Designing a small binder for segregation and condensation protein B

The target is segregation and condensation protein B from Anaerococcus, a member of a family that helps organize bacterial chromosomes.

Target sequence: MDKDYLKGLIEEILYIWAEPIDIDDLSSIIYDYNKTEIKKALFELIEERNNRESGLIIRDFTGSYQFTTRKCHDKYFEKVIKKTEKKLGTSTLETLSIIAYKQPITRAEIDKIRGVNSQSTIDSLMDKGLIEENGRLDKIGKPIIYITSKYFLQYFNISSLDELPEISFDEEADLNED

Starting binder, 71 residues long: MSLKDEFKKEFLSEEFRKELLKEAEKRGVKIEDLEEIAEIFVIIYFGRKLLAPGKSNKDIAKAIIDFILKQ

Structure prediction before any mutation:
């Protein structure tokens, strides 16, 4: 009934949950209010936060909601972010490196190089915007082709993929001398 | 511990780190230049490790230092 009370409760849940949460989960937790009331209070809260010049905002991740910082303040958080940001895992970096050097490439080709299934690492890289789909091969199964995105260049602070040291793929024929 | 040291600990072997610092010293590459491009080192390292598996840590370290000197 009191919208300020409900907005406060939503804020506390968003803070504790610390990951994106959807309306269904909010409704499960706040069982005293109907879904329509919760949705209305949430959207009013989002609007109120977005009208401020600073402080946390509530970001919409395709129907799930989370407190986030404002991008315009990232310069203040650089050292903090580096300490708390979860780095890409080894498996994800392996997949990314293969794509960076061998693009355009399919999941099956990545799997062959890695010797393990790469679907989860590809999904992670897609979610982070570091790779993108670039069509499908005209073969049975129409497998997706992956390439690095423009954001990849920004993330790694390089001007183009040509900056990467070249790898001679004929080197495997020469490795028997080692 | 600096960001460079944590990065090396997490993604690069201690053996490779030693080779990289040796090559950097030999060719006059400063530690702060290594820190500036630390994330791209991982791409170069894994790319060469996975796609050219016979390459030694020396060869990979040389490729990274060559990359820095190209900048």
């Amino acid at each position: 009934m009191d919208k300020d009370y409900l907005k406060g409760l939503i804020e506390e849940i968003l803070y504790i949950w610390a990951e994106p949460i959807d309306i269904d989960d909010l409704s499960s937790i706040i069982y005293d209010y109907n879904k329509t009331e919760i949705k209305k209070a949430l959207f009013e809260l989002i609007e109120e936060r977005n009208n401020r010049e600073s402080g946390l905002i509530i970001r919409d991740f395709t129907g799930s909601y989370q407190f986030t910082t404002r991008k315009c303040h990232d310069k203040y958080f650089e050292k903090v972010i580096k300490k708390t940001e979860k780095k890409l895992g080894t498996s994800t970096l392996e997949t990314l490196s293969i794509i960076a050097y061998k693009q355009p490439i399919t999941r099956a080709e990545i799997d062959k190089i890695r010797g393990v299934n790469s679907q989860s690492t590809i999904d992670s890289l897609m979610d982070k915007g570091l790779i993108e789909e670039n069509g499908r091969l005209d073969k049975i199964g129409k497998p997706i082709i992956y390439i690095t995105s423009k954001y990849f260049l920004q993330y790694f602070n390089i001007s183009s993929l040509d900056e990467l040291p070249e790898i001679s793929f004929d080197e495997e024929a020469d490795l028997n001398e080692d | 511990m600096s960001l460079k040291d944590e990065f090396k600990k997490e993604f690069l072997s201690e053996e490779f780190r030693k080779e990289l610092l040796k090559e950097a010293e030999k060719r006059g590459v400063k530690i702060e230049d290594l820190e500036e491009i630390a994330e791209i080192f991982v791409i170069i390292y894994f790319g060469r490790k996975l796609l050219a598996p016979g390459k030694s840590n020396k060869d990979i370290a040389k490729a990274i230092i060559d990359f820095i000197l190209k900048q």

The target's site includes a helix carrying Leu93, Leu96 and Ser97, the nearby rings of Phe152 and Phe156, and loops around Lys87 and Pro165. All structures here are computed, and each change in binding reflects how a structure prediction model rates the interface, with nothing measured. Each candidate is compared with the parent sequence, the best design so far, and every swap is in the binder.

What happens when Ile40Lys, Arg48Leu and Leu51Val are made together in helix 3? Predicted affinity holds about level, and the parent sequence stays. The binder shifts, and Lys40 trades the target's Ile158 and Leu164 for Tyr155, bonding to its backbone. Leu48 gives up a hydrogen bond to the target's Glu166 backbone but reaches Tyr101, while the shorter Val51 loses Tyr101, Ile113 and Phe169 and gains Ile98. Gains and losses may cancel.

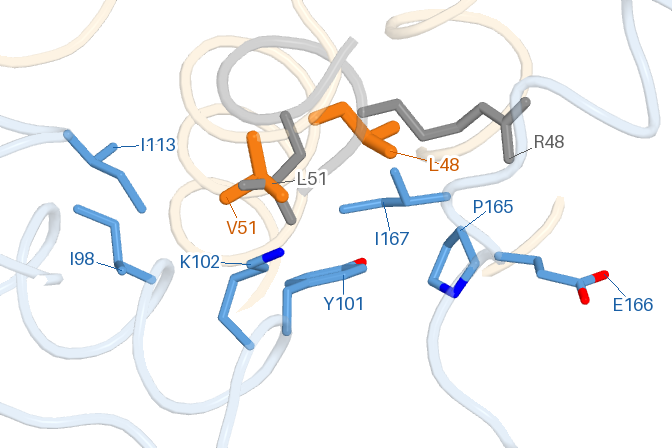
Leu51Val and Arg48Leu near the target's Tyr101, Ile113 and Ile167, with old side chains gray, new ones orange and target residues blue. The close-ups each come from a single predicted structure, whose polar contacts are dashed; the text follows the consensus of the predictions, so the two can differ.

How does the binder fare with Glu39Asn and Ile43Lys? It ranks far worse, and the model cannot place it reliably. In the parent sequence, Glu39 rests against the target's Phe156, and Ile43 sits among Leu96, Ser97, Phe152 and Phe156. Burying a charge in that greasy pocket is the likely problem, though Asn39 may contribute.

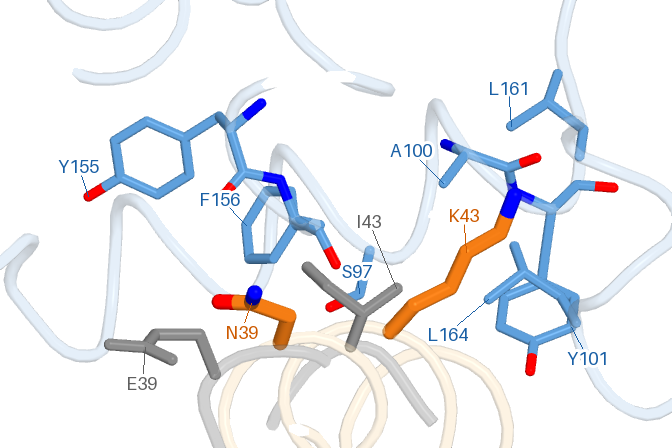
Ile43Lys and Glu39Asn, overlaid on the earlier design's pose, near the target's Ser97, Tyr155 and Phe156.

What does Ile43Leu do alone? Predicted affinity rises, and this becomes the parent sequence. Leu43 keeps the same pocket neighbors and adds the target's Leu164. As the binder resettles, its Ile40 leaves Ile158, while its Glu39 forms hydrogen bonds to Tyr155 and the Leu88 backbone. Leucine branches farther from the backbone than isoleucine, which may suit the pocket's shape.

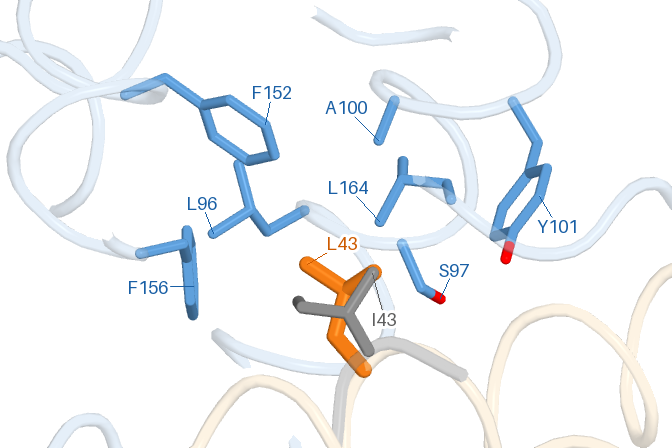
Ile43Leu among the target's Leu96, Phe152, Phe156 and Leu164.

What follows from Lys22Gln in helix 2 and Gln71Ala at the binder's tail? The candidate ranks worse and is dropped. Position 22 has no lasting target contact either way. Gln71 hydrogen bonds to the target's Lys71 and Glu163, whereas alanine only leans on that lysine. The missing polar bonds plausibly explain the decline.

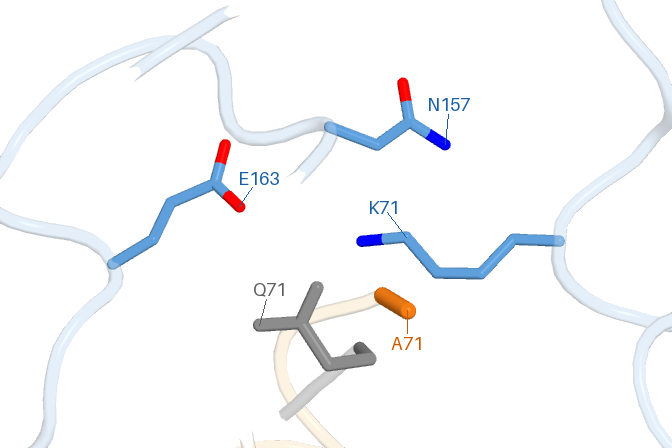
Gln71Ala beside the target's Lys71 and Glu163.

How do Leu12Val, Ile40Lys and Phe46Arg work out? Predicted affinity falls sharply, so none is kept. Loop position 12 stays clear of the target, and Lys40 remains on Phe156, adding a bond to its backbone. Phe46, in helix 3, covers the target's Thr90, Leu93 and Glu94; in the shifted pose, arginine retains only Glu94, through a salt bridge. Since Lys40 appeared earlier without a net penalty, losing the ring is the leading suspect.

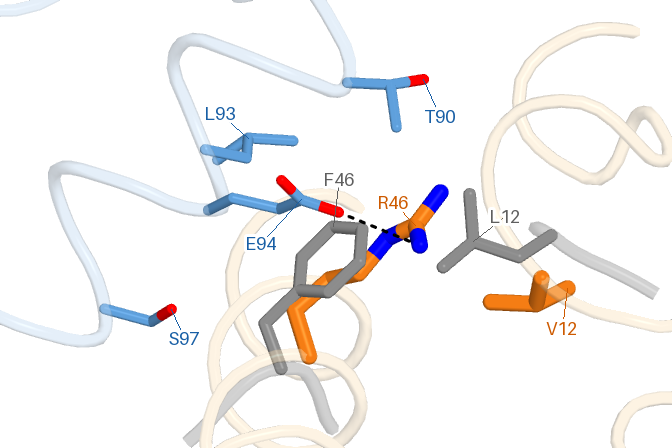
Phe46Arg and Leu12Val, with the target's Thr90, Leu93 and Glu94.

What is the effect of Arg48Lys with Gln71His? This pair ranks worse and is set aside. Lys48 preserves the bond to the target's Glu166 backbone and adds Pro165. His71 still bonds to Glu163 but loses the target's Lys71, and the binder moves, taking its Glu39 off Lys87. Either loss could matter.

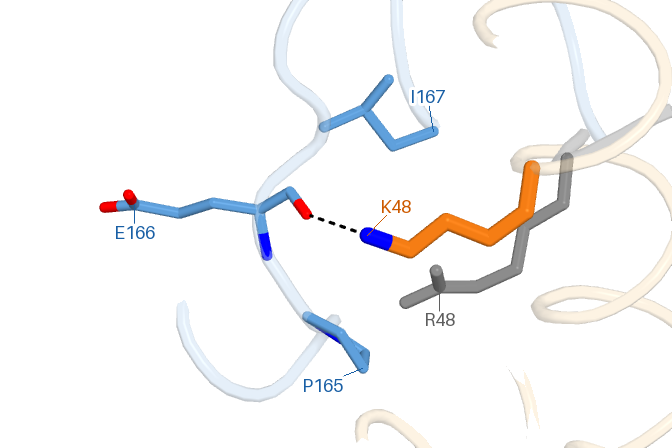
Arg48Lys beside the target's Pro165, Glu166 and Ile167.

Where do Glu10Lys and Arg48Phe lead? The candidate ranks better and takes over as the parent sequence. Position 10, in helix 1, makes no consistent contact before or after. Phe48 surrenders the Glu166 hydrogen bond and lies against the target's Pro165 and Ile167. A ring probably suits these nonpolar neighbors, although the new charge at position 10 may also help.

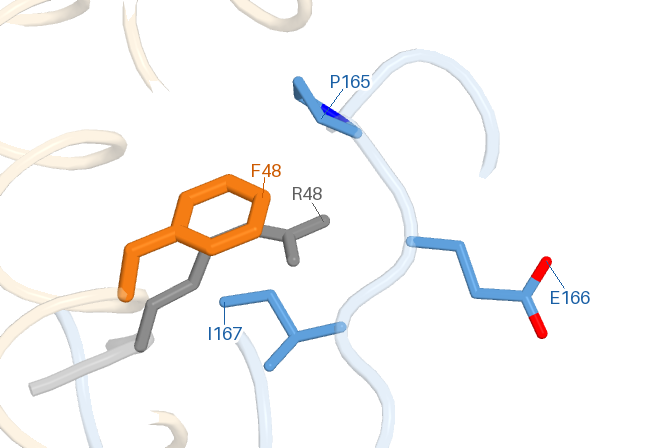
Arg48Phe next to the target's Pro165, Glu166 and Ile167.

What comes of Leu43Ile, Phe48Leu and Leu51Val? Predicted affinity falls, leaving the parent sequence in place. Ile43 exchanges the target's Phe152 and Leu164 for Phe156, and Leu48 moves from Pro165 and Ile167 to Tyr101 and Phe169. Val51 again loses Tyr101 and Ile113, and the shifted binder's Glu39 parts from Leu88 and Tyr155. The result fits the earlier preference for leucine at position 43, but all three swaps could contribute.

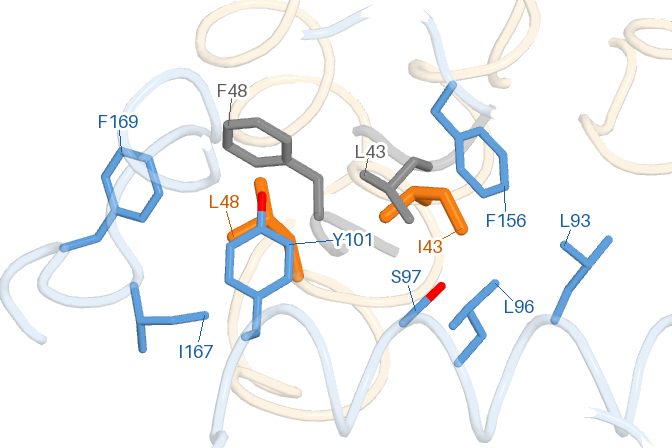
Leu43Ile and Phe48Leu near the target's Leu96, Tyr101, Phe156 and Ile167.

How does Phe67Leu, in helix 4, compare? It ranks worse and is discarded. Phe67 spans the target's Ile158, Glu163 and Pro165, while leucine reaches only Glu163. Being hydrophobic is apparently not enough here, and the breadth of a ring seems to matter.

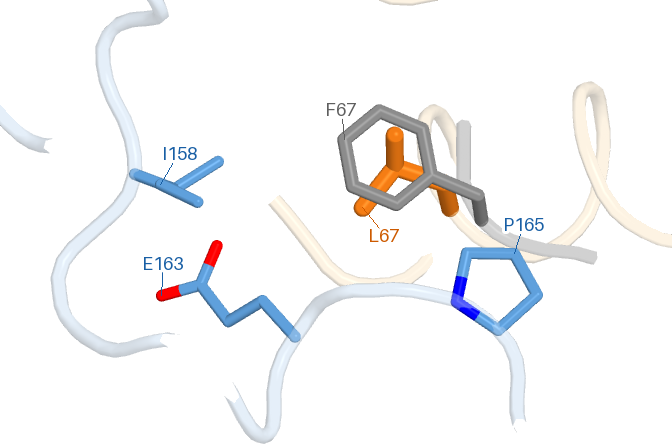
Phe67Leu facing the target's Ile158, Glu163 and Pro165.

What about Phe11Tyr, Ala24Met and Val42Ala? Predicted affinity rises, and all three enter the parent sequence. Tyr11, in helix 1, keeps the ring's contacts with the target's Thr90 and Leu93, leaves Gly89 and gains a hydrogen bond to the Leu88 backbone. Position 24 remains off the interface, and Ala42 only grazes Leu93, which valine pressed against. The new bond is an appealing explanation, but no candidate tests it alone.

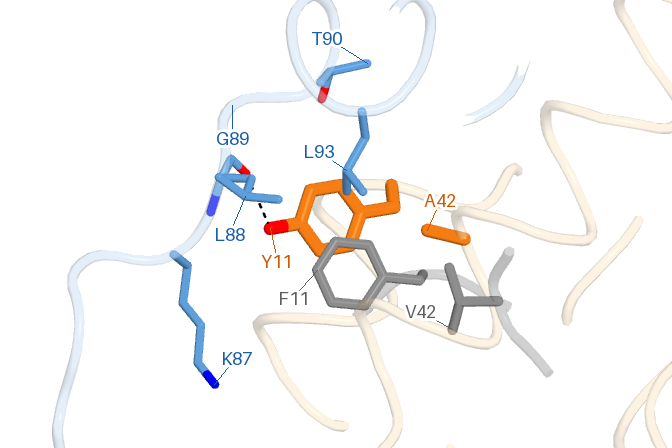
Phe11Tyr and Val42Ala near the target's Leu88, Thr90 and Leu93.

How does the design respond to Phe7Thr and Ala38Ile? It ranks better, and both swaps are carried forward. Thr7, in helix 1, loses the ring's contact with the target's Lys87, which Ile38 in helix 3 now just brushes. The binder's Leu43 also picks up Leu93. These small changes do not clearly explain the gain.

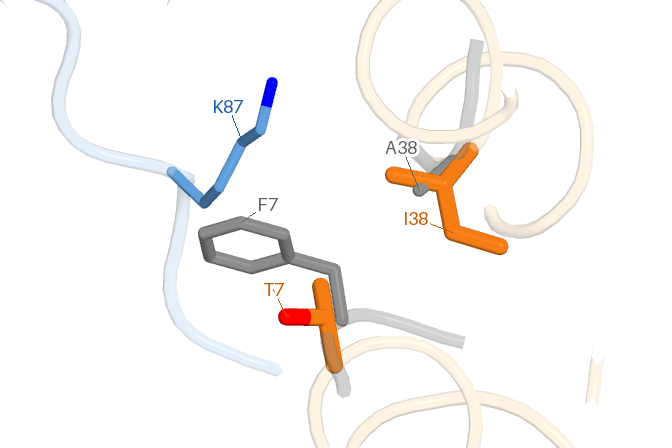
Phe7Thr and Ala38Ile around the target's Lys87.

What do Glu35Leu and Leu43Phe bring? Predicted affinity falls, and the parent sequence stands. Position 35, in helix 3, keeps its backbone hydrogen bond to the target's Lys87. Phe43 adds Ala100 and Tyr101 but loses Leu93. The ring may be too bulky for the pocket, or removing a negative charge near Lys87 may be costly.

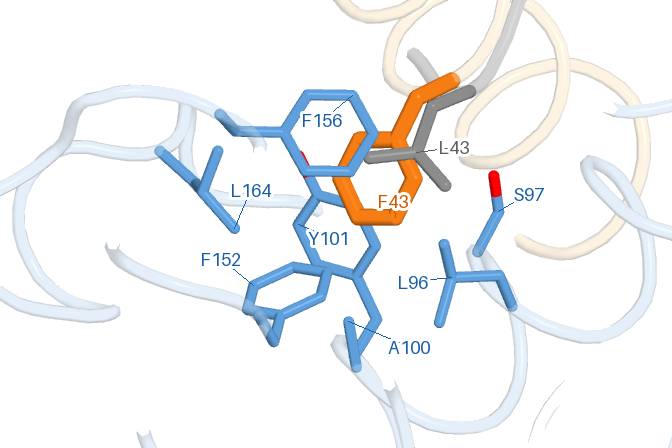
Leu43Phe among the target's Leu96, Ala100, Tyr101 and Phe156.

What results from Asp33Glu, in a binder loop? The ranking is essentially unchanged, and the swap is not adopted. Neither residue holds a contact with the target and both carry the same charge, so little change is expected.

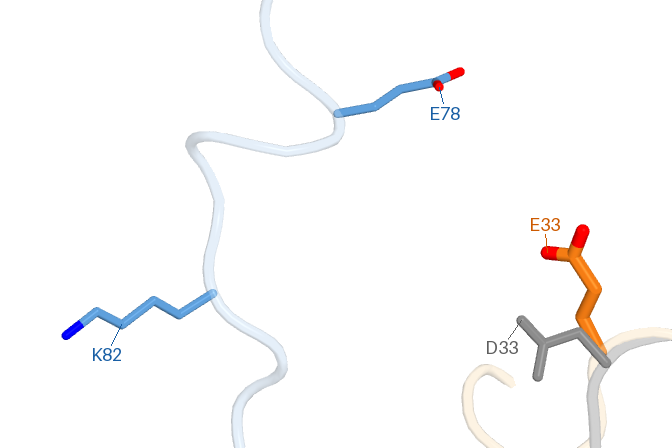
Asp33Glu with the target's Glu78 and Lys82.

How do Glu39Leu, Phe46Leu and Leu50Gln perform in helix 3? Together they rank worse and are left behind. Leu39 lies on the target's Tyr155 and Phe156 but cannot make glutamate's hydrogen bonds to Tyr155 and Leu88. Leu46 loses Thr90. Gln50 keeps leucine's neighbors, Glu94 and Ile98, and adds bonds to Ser97 and the Glu94 backbone. Binder positions 35 and 43 lose their backbone bonds, while Lys10 gains one to Leu88. The losses seem to outweigh the gains.

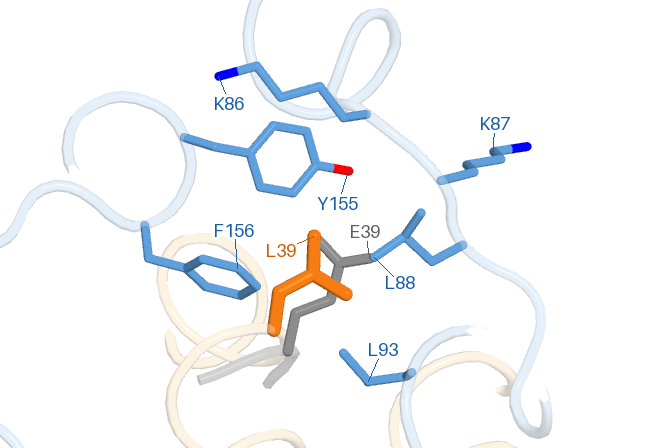
Glu39Leu near the target's Lys87, Leu88, Tyr155 and Phe156.

What happens with Glu35Asp, Ala63Tyr and Phe67Tyr? Predicted affinity stays much the same, so the parent sequence is retained. Asp35 keeps the backbone bond to the target's Lys87. In helix 4, Tyr63 touches Pro165 just as alanine does, and Tyr67 covers the same residues as phenylalanine. The added bulk finds no new partners.

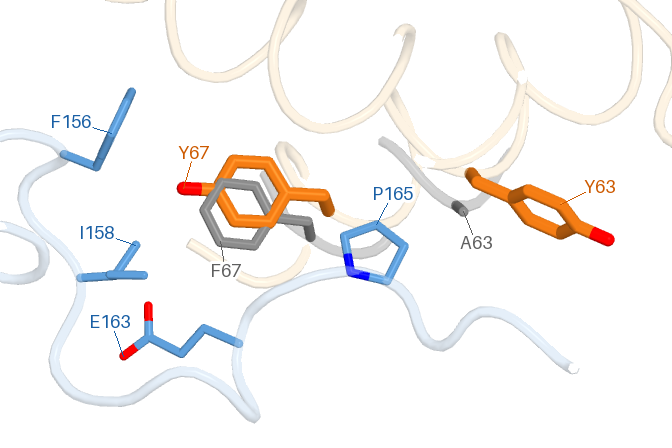
Phe67Tyr and Ala63Tyr beside the target's Ile158, Glu163 and Pro165.

The best design overall carries Phe7Thr, Glu10Lys, Phe11Tyr, Ala24Met, Ala38Ile, Val42Ala, Ile43Leu and Arg48Phe. It ranks far better than the start, and its interface is predicted with confidence.

Final sequence: MSLKDETKKKYLSEEFRKELLKEMEKRGVKIEDLEEIIEIFALIYFGFKLLAPGKSNKDIAKAIIDFILKQ

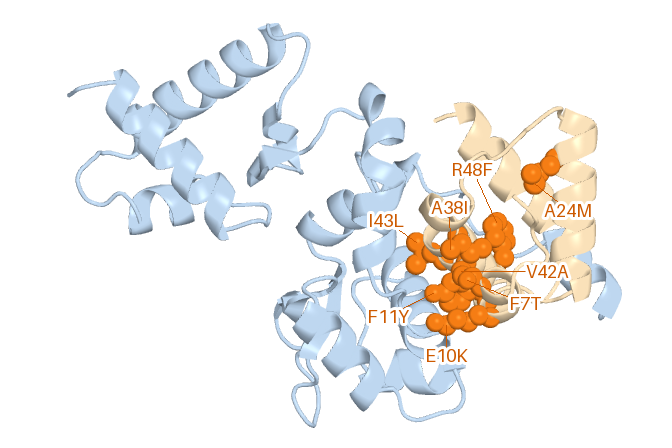
The final complex, with the target pale blue, the binder pale orange and side chains that differ from the start as orange spheres.

The predictions favor a nonpolar core along the binder's helix 3. Leucine at 43 suits the target's pocket of Leu96, Phe152, Phe156 and Leu164, and a ring at 67 suits Ile158 and Pro165; these two preferences rest on single swaps. Grouped swaps point to phenylalanine at 46 over Thr90 and Leu93, and at 48 over Pro165 and Ile167. Leucines at 50 and 51 extend the contact to Ile98, Tyr101 and Ile113.

Around that core, the predictions favor hydrogen bonding from the binder's Tyr11 and Glu39 to the target's Leu88 backbone, from Glu39 to Tyr155, and from Gln71 to Glu163. They argue most strongly against designs with a positive charge at 43 or 46, and also against those that shrink the ring at 67 or strip the polar side chains from 39 or 71.